# Nanobody substitutions against a clostridial Hpt domain

The nanobody covers a mostly helical surface of an Hpt domain-containing protein from Clostridia, where a hydrophobic patch lies between an aspartate, a glutamine and a glycine-rich stretch. All structures and binding changes here come from computational prediction, not measurement.

Target: MSKNKVYIDPDLEFLIPQFLENREEDIQRLKKLLQESEFDQIIIIGHSLKGSGGGYGFDYLTEIGSKIEKNAEAKNKEEIKNLISELKNYLDNIEIIYEDQ

Starting nanobody: EVQLVESGGGLVQPGGSLTLSCAASGSTVSDHPSAWYRQAPGKKRELVAGIFPNGRTVYADSVKGRFTISRDNAKNSVYLQMNSLRAEDTAVYYCAVIIYDGGLKPHWGQGTLVTVSS

Predicted structure:
């Protein structure tokens, strides 16, 4: 598993635990929605992940969110399943580095 | 452009109370995390309290039980109620709204001075 370094303004440190917890909740919601073939709702979550990732320098999260959105539009269950696993692996391997801006 | 205006600072005796206000424009405070920070002379800026869009709050250990952060969505404002003030609470207090726009960035007010002195 490769580490993904994410650089965060130290003033924003208080946000990080809740931000990461919310992404774990997104994973659980995505798994349930995929079982139920609720692709329209998966599109919404993918779009939200795309937007959230860019702000903190979580560039890979933005990339995964975009791919989830695109594959949900195409109703590609197998690829969405793979992307959820990639998202989990990414979140488990993040290295957060606090740097002054 | 986001603009934040703090008010409510002043001179107060130990044990007294103050309410700080932060009026925001150019952004909706209910959509973003907001926080109060403080900076005493010669010290690093430190988090005092934060409030999330879902209403969850966080506090520095040194202020728990004495300070309360709140938000008024209709007035687009964030507040810090400070009770049981101590000399070590003397600092410039800054409001911040943390906005996602190409990067997650704190937007700062100008600060309001709180002096706790007998």
């Amino acid at each position: 598993m490769s580490k993904n370094k994410v650089y965060i303004d130290p003033d924003l440190e208080f946000l990080i635990p809740q931000f990461l917890e919310n992404r774990e909740e997104d994973i659980q919601r995505l798994k349930k929605l995929l079982q139920e073939s609720e692709f329209d709702q998966i599109i919404i979550i993918g779009h939200s992940l795309k937007g959230s990732g860019g702000g903190y320098g979580f560039d890979y999260l933005t990339e995964i969110g975009s791919k989830i959105e695109k594959n949900a539009e195409a109703k590609n269950k197998e690829e969405i399943k793979n992307l959820i696993s990639e998202l989990k692996n990414y979140l488990d391997n993040i290295e957060i580095i606090y740097e002054d801006q | 452009e986001v603009q934040l205006v703090e008010s409510g600072g002043g001179l107060v005796q130990p044990g007294g109370s103050l309410t700080l206000s932060c009026a925001a424009s150019g952004s909706t405070v209910s959509d973003h995390p907001s926080a109060w920070y403080r900076q005493a002379p010669g010290k690093k800026r430190e988090l005092v309290a934060g409030i999330f869009p879902n209403g969850r709050t966080v506090y520095a250990d040194s202020v728990k039980g004495r300070f309360t952060i709140s938000r008024d969505n209709a007035k687009n404002s964030v507040y810090l109620q400070m009770n049981s003030l101590r000399a070590e609470d003397t600092a410039v207090y800054y409001c911040a709204v943390i906005i996602y726009d190409g990067g997650l960035k704190p937007h700062w007010g100008q600060g309001t001075l709180v002096t706790v002195s007998s």

Numbering is sequential along each chain, and residues belong to the binder unless marked as the target's. Initially, Phe52 and Ile98 cover target Phe14 and Leu15, Tyr37 and Arg45 hold target Asp11, and CDR3 runs along target Gly55. Each variant is compared with the parent sequence, the best design so far.

## Gly102→Ser, Gly103→Asn, Pro106→Trp

Q: What does enlarging these CDR3 residues do?

A: Predicted binding is much weaker. Pro106 rests on target Leu12 in the parent sequence, whereas this variant has no reliable placement. Tryptophan may crowd that spot, or the loop may miss its flexible glycines.

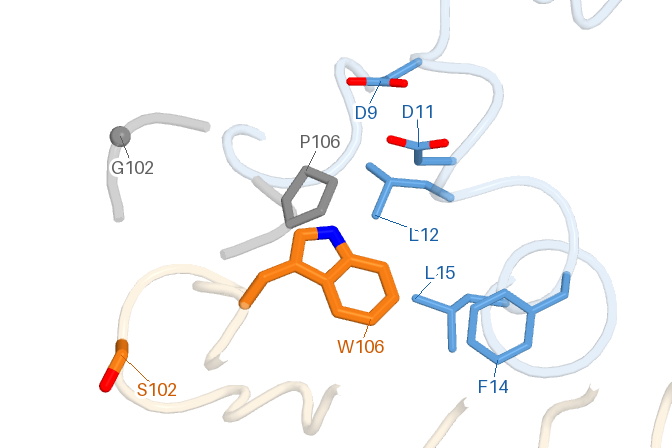
Pro106→Trp and Gly102→Ser near target Asp11 and Leu12, with old side chains gray, new ones orange and target residues blue. In every panel, a dashed line is a polar contact in that particular model; the text follows the consensus of the predictions, so the two can differ.

## Ile98→Leu, Tyr100→Gln, Gly103→Ala

Q: How does this reshaped CDR3 fare?

A: It weakens predicted binding. Ile98 ordinarily touches target Leu12, Phe14 and Leu15, and leucine's different branching may fit less well. The uncertain pose leaves the cause open.

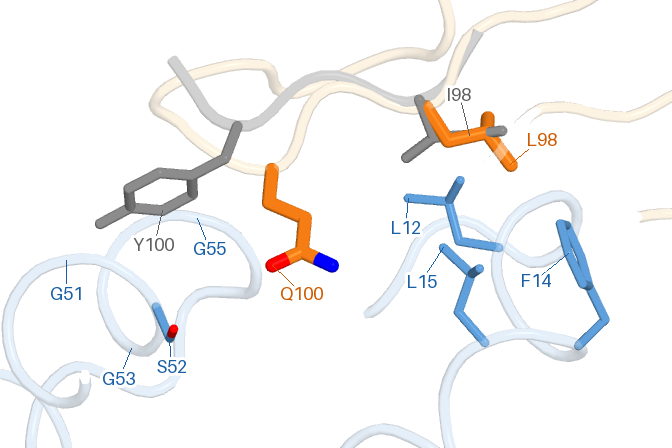
Tyr100→Gln and Ile98→Leu overlaid on the parent pose, near target Leu12, Phe14 and Gly55.

## Arg56→Asn, Tyr100→Pro, Leu104→Pro

Q: What follows when CDR3 prolines accompany a shorter CDR2 residue?

A: Predicted binding is weaker, with no dependable pose. Leu104 shares a backbone hydrogen bond with target Gly55. Proline restricts the backbone and lacks an amide hydrogen, so it could disturb that pairing.

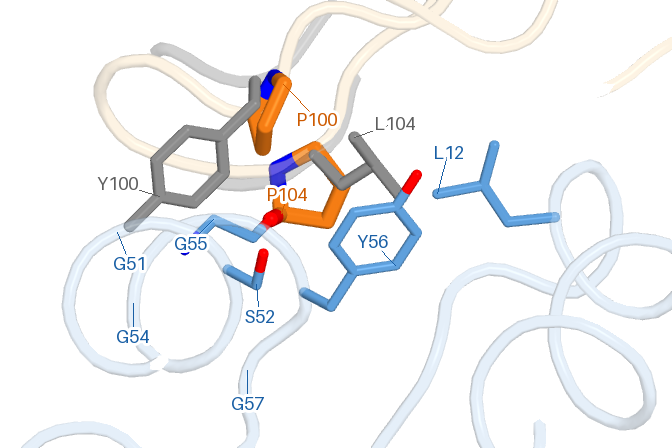
Leu104→Pro and Tyr100→Pro near target Leu12, Gly55 and Tyr56.

## Gly50→Tyr, Arg56→Gln, Tyr100→Asn

Q: What if CDR2 gains a ring while CDR3 gives one up?

A: The result is weaker predicted binding. Gly50 grazes target Phe14, perhaps leaving little room for tyrosine, and asparagine offers less surface to target Gly54 and Gly55. The new contacts are unresolved.

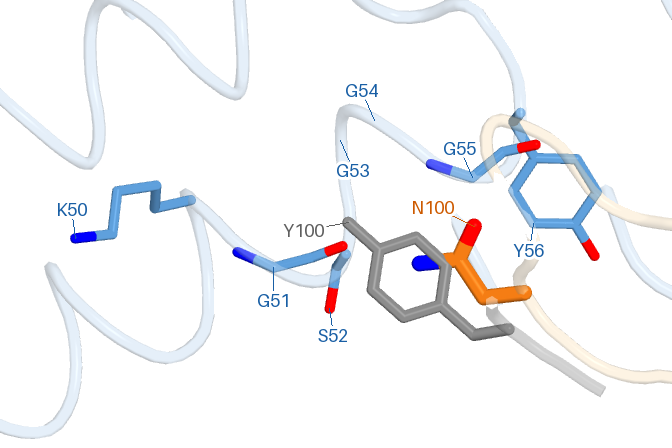
Tyr100→Asn overlaid on the parent pose, near target Gly54 and Gly55.

## Phe52→Tyr, Arg56→Ala, Gly103→Asn

Q: How do these CDR2 and CDR3 substitutions compare with the parent sequence?

A: Predicted binding weakens, and the placement is uncertain. Alanine cannot reproduce Arg56's hydrogen bond to target Gln18, while tyrosine brings a hydroxyl toward a largely hydrophobic patch. Either might contribute.

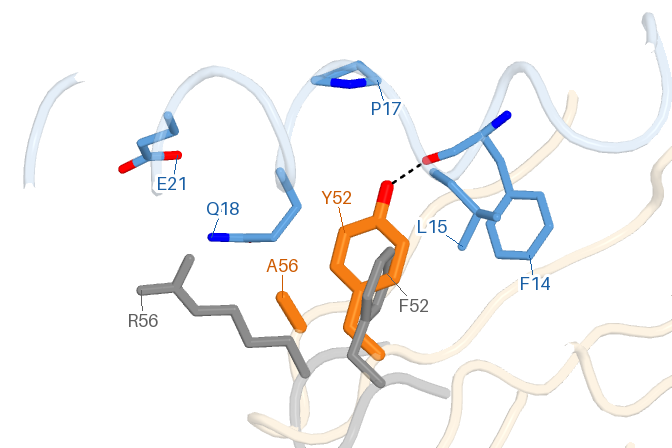
Phe52→Tyr and Arg56→Ala near target Phe14, Gln18 and Glu21.

## Phe52→Ile, Tyr100→Gly, Leu104→Gln

Q: What happens when these packing residues in CDR2 and CDR3 become smaller or polar?

A: Binding is predicted to be weaker. No clear pose emerges, but glutamine plausibly suits target Leu12 and Tyr56 less well than hydrophobic Leu104 does.

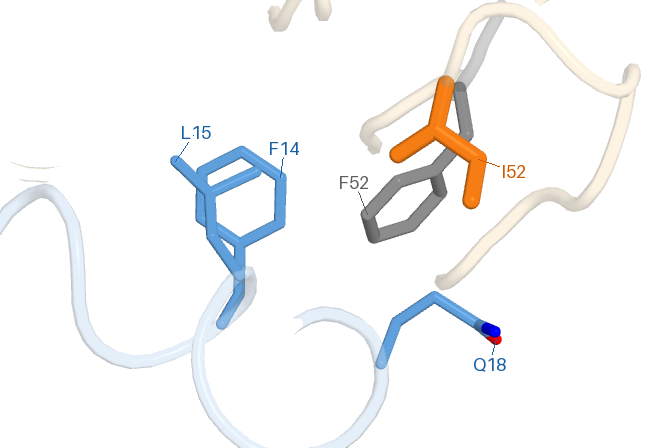
Phe52→Ile overlaid on the parent pose, near target Phe14, Leu15 and Gln18.

## Gly50→Ser, Tyr100→Gly, Leu104→Tyr

Q: What comes of moving tyrosine along CDR3 and adding serine to CDR2?

A: Predicted binding becomes far weaker. Tyrosine may be too bulky for Leu104's place against target Leu12 and Tyr56, and serine may crowd target Phe14, though no trustworthy pose confirms either.

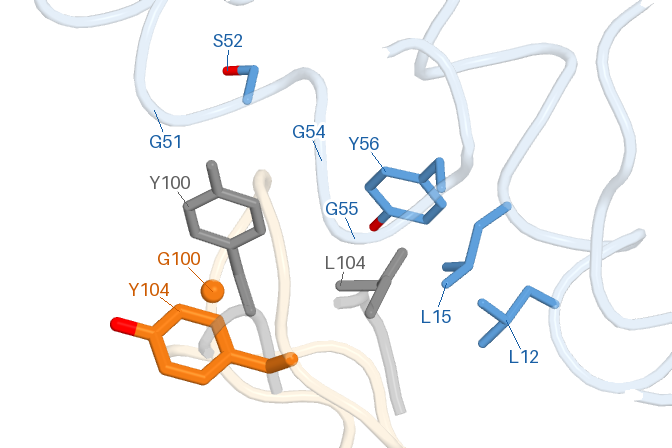
Leu104→Tyr and Tyr100→Gly near target Leu12, Gly55 and Tyr56.

## Phe52→Ile, Arg56→Gln, Gly103→Ser

Q: What do smaller CDR2 side chains do alongside a CDR3 serine?

A: Together they give weaker predicted binding and an unsettled pose. Phe52 and Arg56 both meet target Gln18 in the parent sequence, so these replacements may loosen that edge.

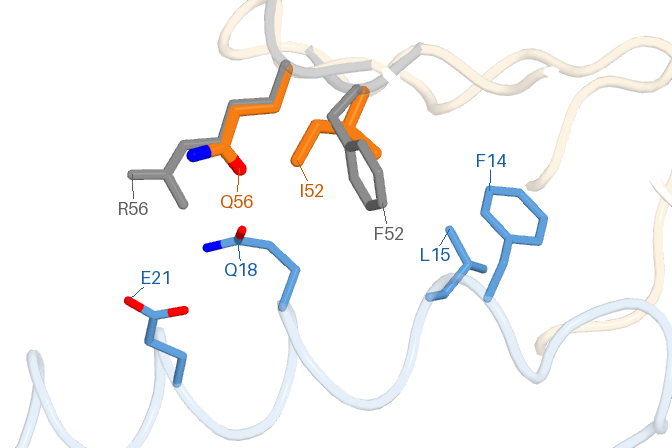
Phe52→Ile and Arg56→Gln overlaid on the parent pose, near target Phe14 and Gln18.

## Phe52→Leu, Gly103→Arg, Pro106→Leu

Q: What if CDR2 and CDR3 each take a leucine, and CDR3 an arginine?

A: Predicted binding is stronger, and this variant becomes the parent sequence. Leu106 keeps proline's contact with target Leu12 and also reaches target Asp11. Leu52 retains target Phe14 and Gln18 but loses target Leu15, as does Ile98, while Arg103 only brushes the target glycines. Broader packing at 106 may explain the gain, although no substitution is tested alone.

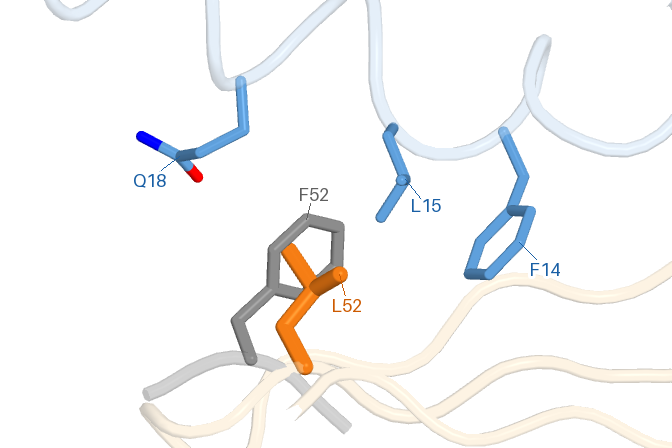
Phe52→Leu near target Phe14, Leu15 and Gln18.

## Ile51→Trp, Val58→Lys, Tyr100→Gly

Q: How does a bulkier CDR2 combine with a trimmed CDR3?

A: Predicted binding is essentially unchanged, so the parent sequence stays. Trp51 and Lys58 meet target Phe14 much as their predecessors do. Gly100 gives up target Gly55, but Arg103 gains a hydrogen bond to the target Gly54 backbone, and Asn54 replaces Arg56 in bonding to target Gln18. These exchanges may cancel out.

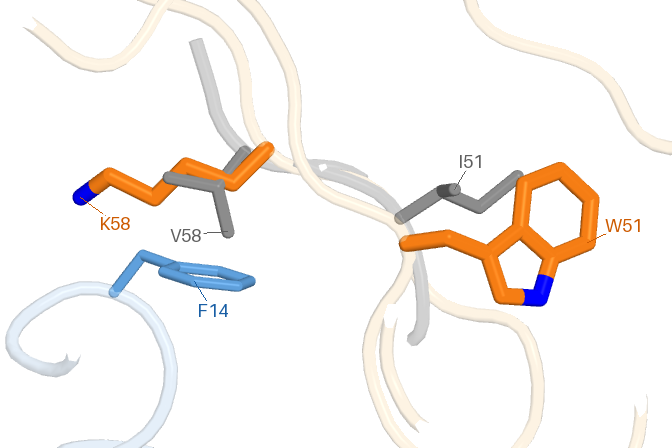
Val58→Lys and Ile51→Trp near target Phe14.

## Ala35→Gly, Gly50→Arg, Leu106→His

Q: What does this substitution in each CDR produce?

A: Much weaker predicted binding follows, without a credible pose. Beside target Phe14, Ala35 loses its methyl group and position 50 gains a long, charged chain, probably a poor match for that ring's surroundings. Histidine may also suit target Leu12 less than leucine does.

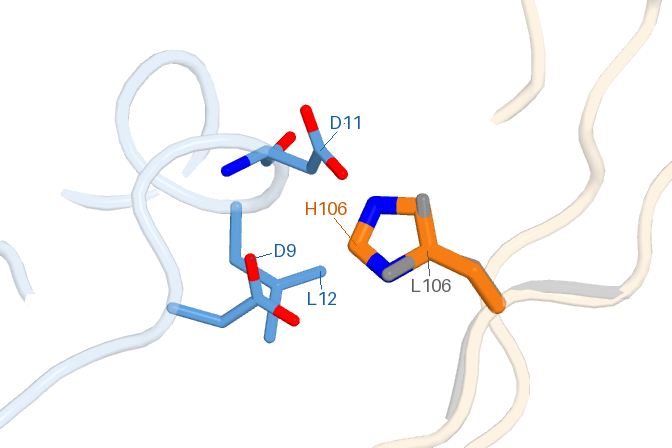
Leu106→His overlaid on the parent pose, near target Asp9, Asp11 and Leu12.

## Thr28→Lys, Arg56→Ser, Tyr100→Leu

Q: What if CDR1 gains a charge, CDR2 sheds one and CDR3 takes another leucine?

A: Predicted binding strengthens, and all three substitutions enter the parent sequence. Lys28, like threonine, makes no lasting contact, and Ser56 gives up arginine's bonds to target Gln18 and Glu21. Leu100 still covers target Gly55, and Ile98 regains target Leu15. Arg103 now hydrogen-bonds to the target Gly54 backbone and forms a salt bridge with target Asp59. The smaller residue at 100 may let CDR3 settle differently.

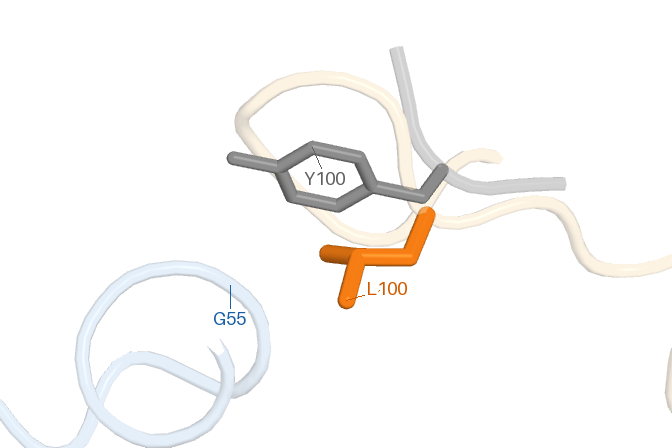
Tyr100→Leu beside target Gly55.

## Lys28→Thr, Pro53→Ile, Leu106→Pro

Q: How do two reversions fare with a CDR2 isoleucine?

A: Predicted binding is far weaker. The nanobody shifts: Ile53 makes a new contact with target Gln18, but Pro106 only skims target Leu12, and Arg45 loses its salt bridge to target Asp11. Leu106 may help hold that end in place.

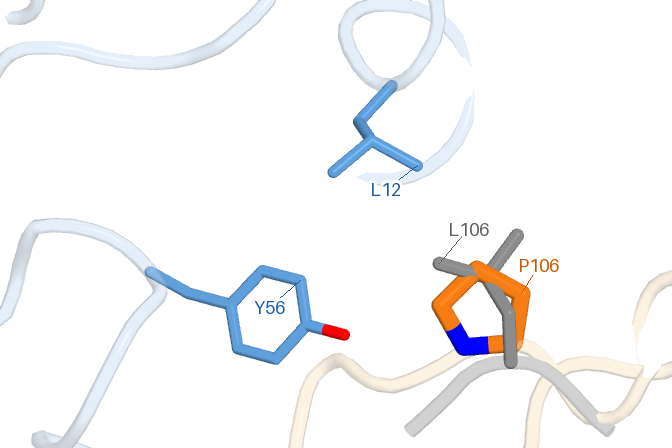
Leu106→Pro near target Leu12 and Tyr56, with the parent binder overlaid on the new pose.

## Gly50→Leu, Asn54→Gly, Gly102→Pro

Q: What does redistributing glycines in CDR2 and CDR3 do?

A: It greatly weakens predicted binding. All three original residues touch the target only lightly, and the new pose is unreliable, so contacts explain little. Crowding at target Phe14 or a stiffened CDR3 is possible.

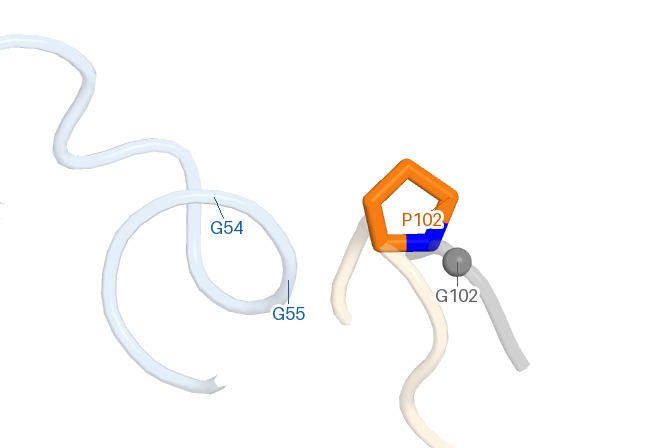
Gly102→Pro overlaid on the parent pose, near target Gly54 and Gly55.

## Leu100→Val, Arg103→Lys, Leu106→Phe

Q: What happens when CDR3 substitutions preserve charge and hydrophobic character?

A: Binding is predicted to be much weaker. In a shifted pose, Phe106 still meets target Leu12, but Val100 moves to target Phe19 and Asn22. Lys103 lies against target Gly51, without arginine's bonds to target Gly54 and Asp59, and Arg45 loses target Asp11. Side-chain shape appears to matter alongside chemical class.

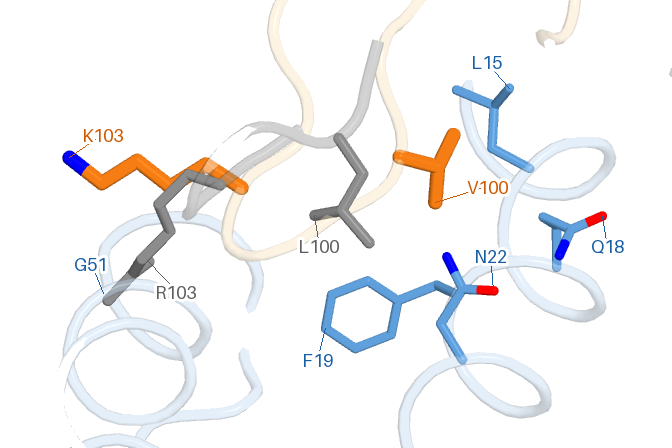
Leu100→Val and Arg103→Lys near target Phe19, Asn22 and Gly51, with the parent binder overlaid on the new pose.

## Gly50→Ile, Leu104→Phe, Leu106→Gln

Q: How does exchanging two CDR3 leucines combine with a branched CDR2 residue?

A: Predicted binding weakens sharply, leaving no clear placement. Both leucines lie against target Leu12, where a rigid ring and a polar amide may fit poorly. Ile50 could also crowd target Phe14.

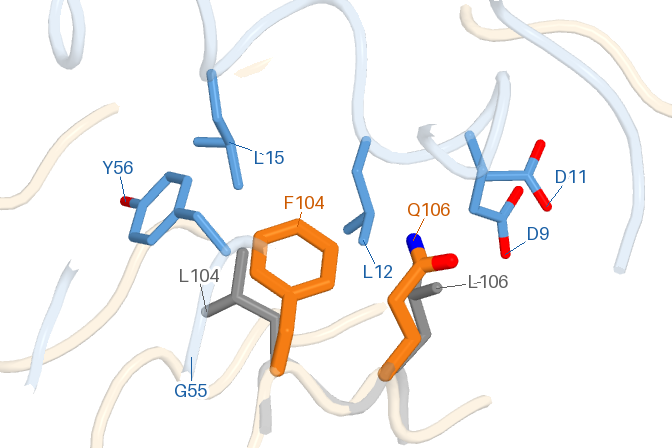
Leu104→Phe and Leu106→Gln overlaid on the parent pose, near target Asp11, Leu12 and Tyr56.

## Asn54→Asp, Leu100→Glu, Leu106→Pro

Q: What do acidic residues in CDR2 and CDR3 do alongside a restored proline?

A: This variant has much weaker predicted binding, and its contacts are uncertain. Glutamate may be costly to bury against target Gly55, and proline may forfeit Leu106's reach to target Asp11.

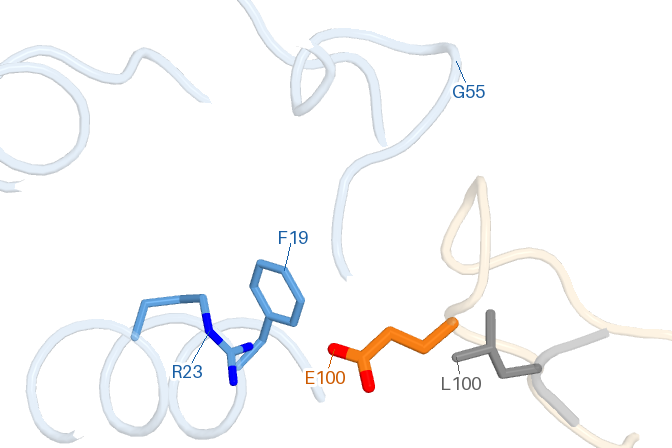
Leu100→Glu near target Phe19, Arg23 and Gly55.

## What this target wants from a binder

The best design carries Thr28→Lys, Phe52→Leu, Arg56→Ser, Tyr100→Leu, Gly103→Arg and Pro106→Leu. Its predicted binding is much stronger than the starting nanobody's, with moderate confidence in the modelled interface.

Final nanobody: EVQLVESGGGLVQPGGSLTLSCAASGSKVSDHPSAWYRQAPGKKRELVAGILPNGSTVYADSVKGRFTISRDNAKNSVYLQMNSLRAEDTAVYYCAVIILDGRLKLHWGQGTLVTVSS

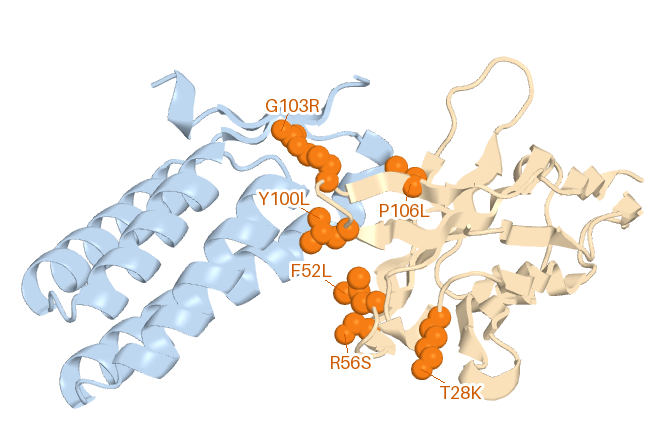
The final complex, with the target pale blue, the binder pale orange and substituted side chains as orange spheres.

The predictions favor aliphatic packing: Ile98 on target Leu12, Phe14 and Leu15, Leu104 and Leu106 around target Leu12, Leu100 on target Gly55, and Leu52 against target Gln18. Ala35, Leu47 and Val58 further enclose target Phe14.

They also favor polar anchors around this core. Tyr37 and Arg45 hold target Asp11, Lys44 pairs with target Asp100, Arg103 links target Gly54 and Asp59, and the Leu104 backbone bonds to target Gly55.

They disfavor variants that enlarge Gly50, replace Leu104 or Leu106, or add proline to CDR3. Because substitutions always come in groups, these cautions describe recurring patterns rather than isolated effects.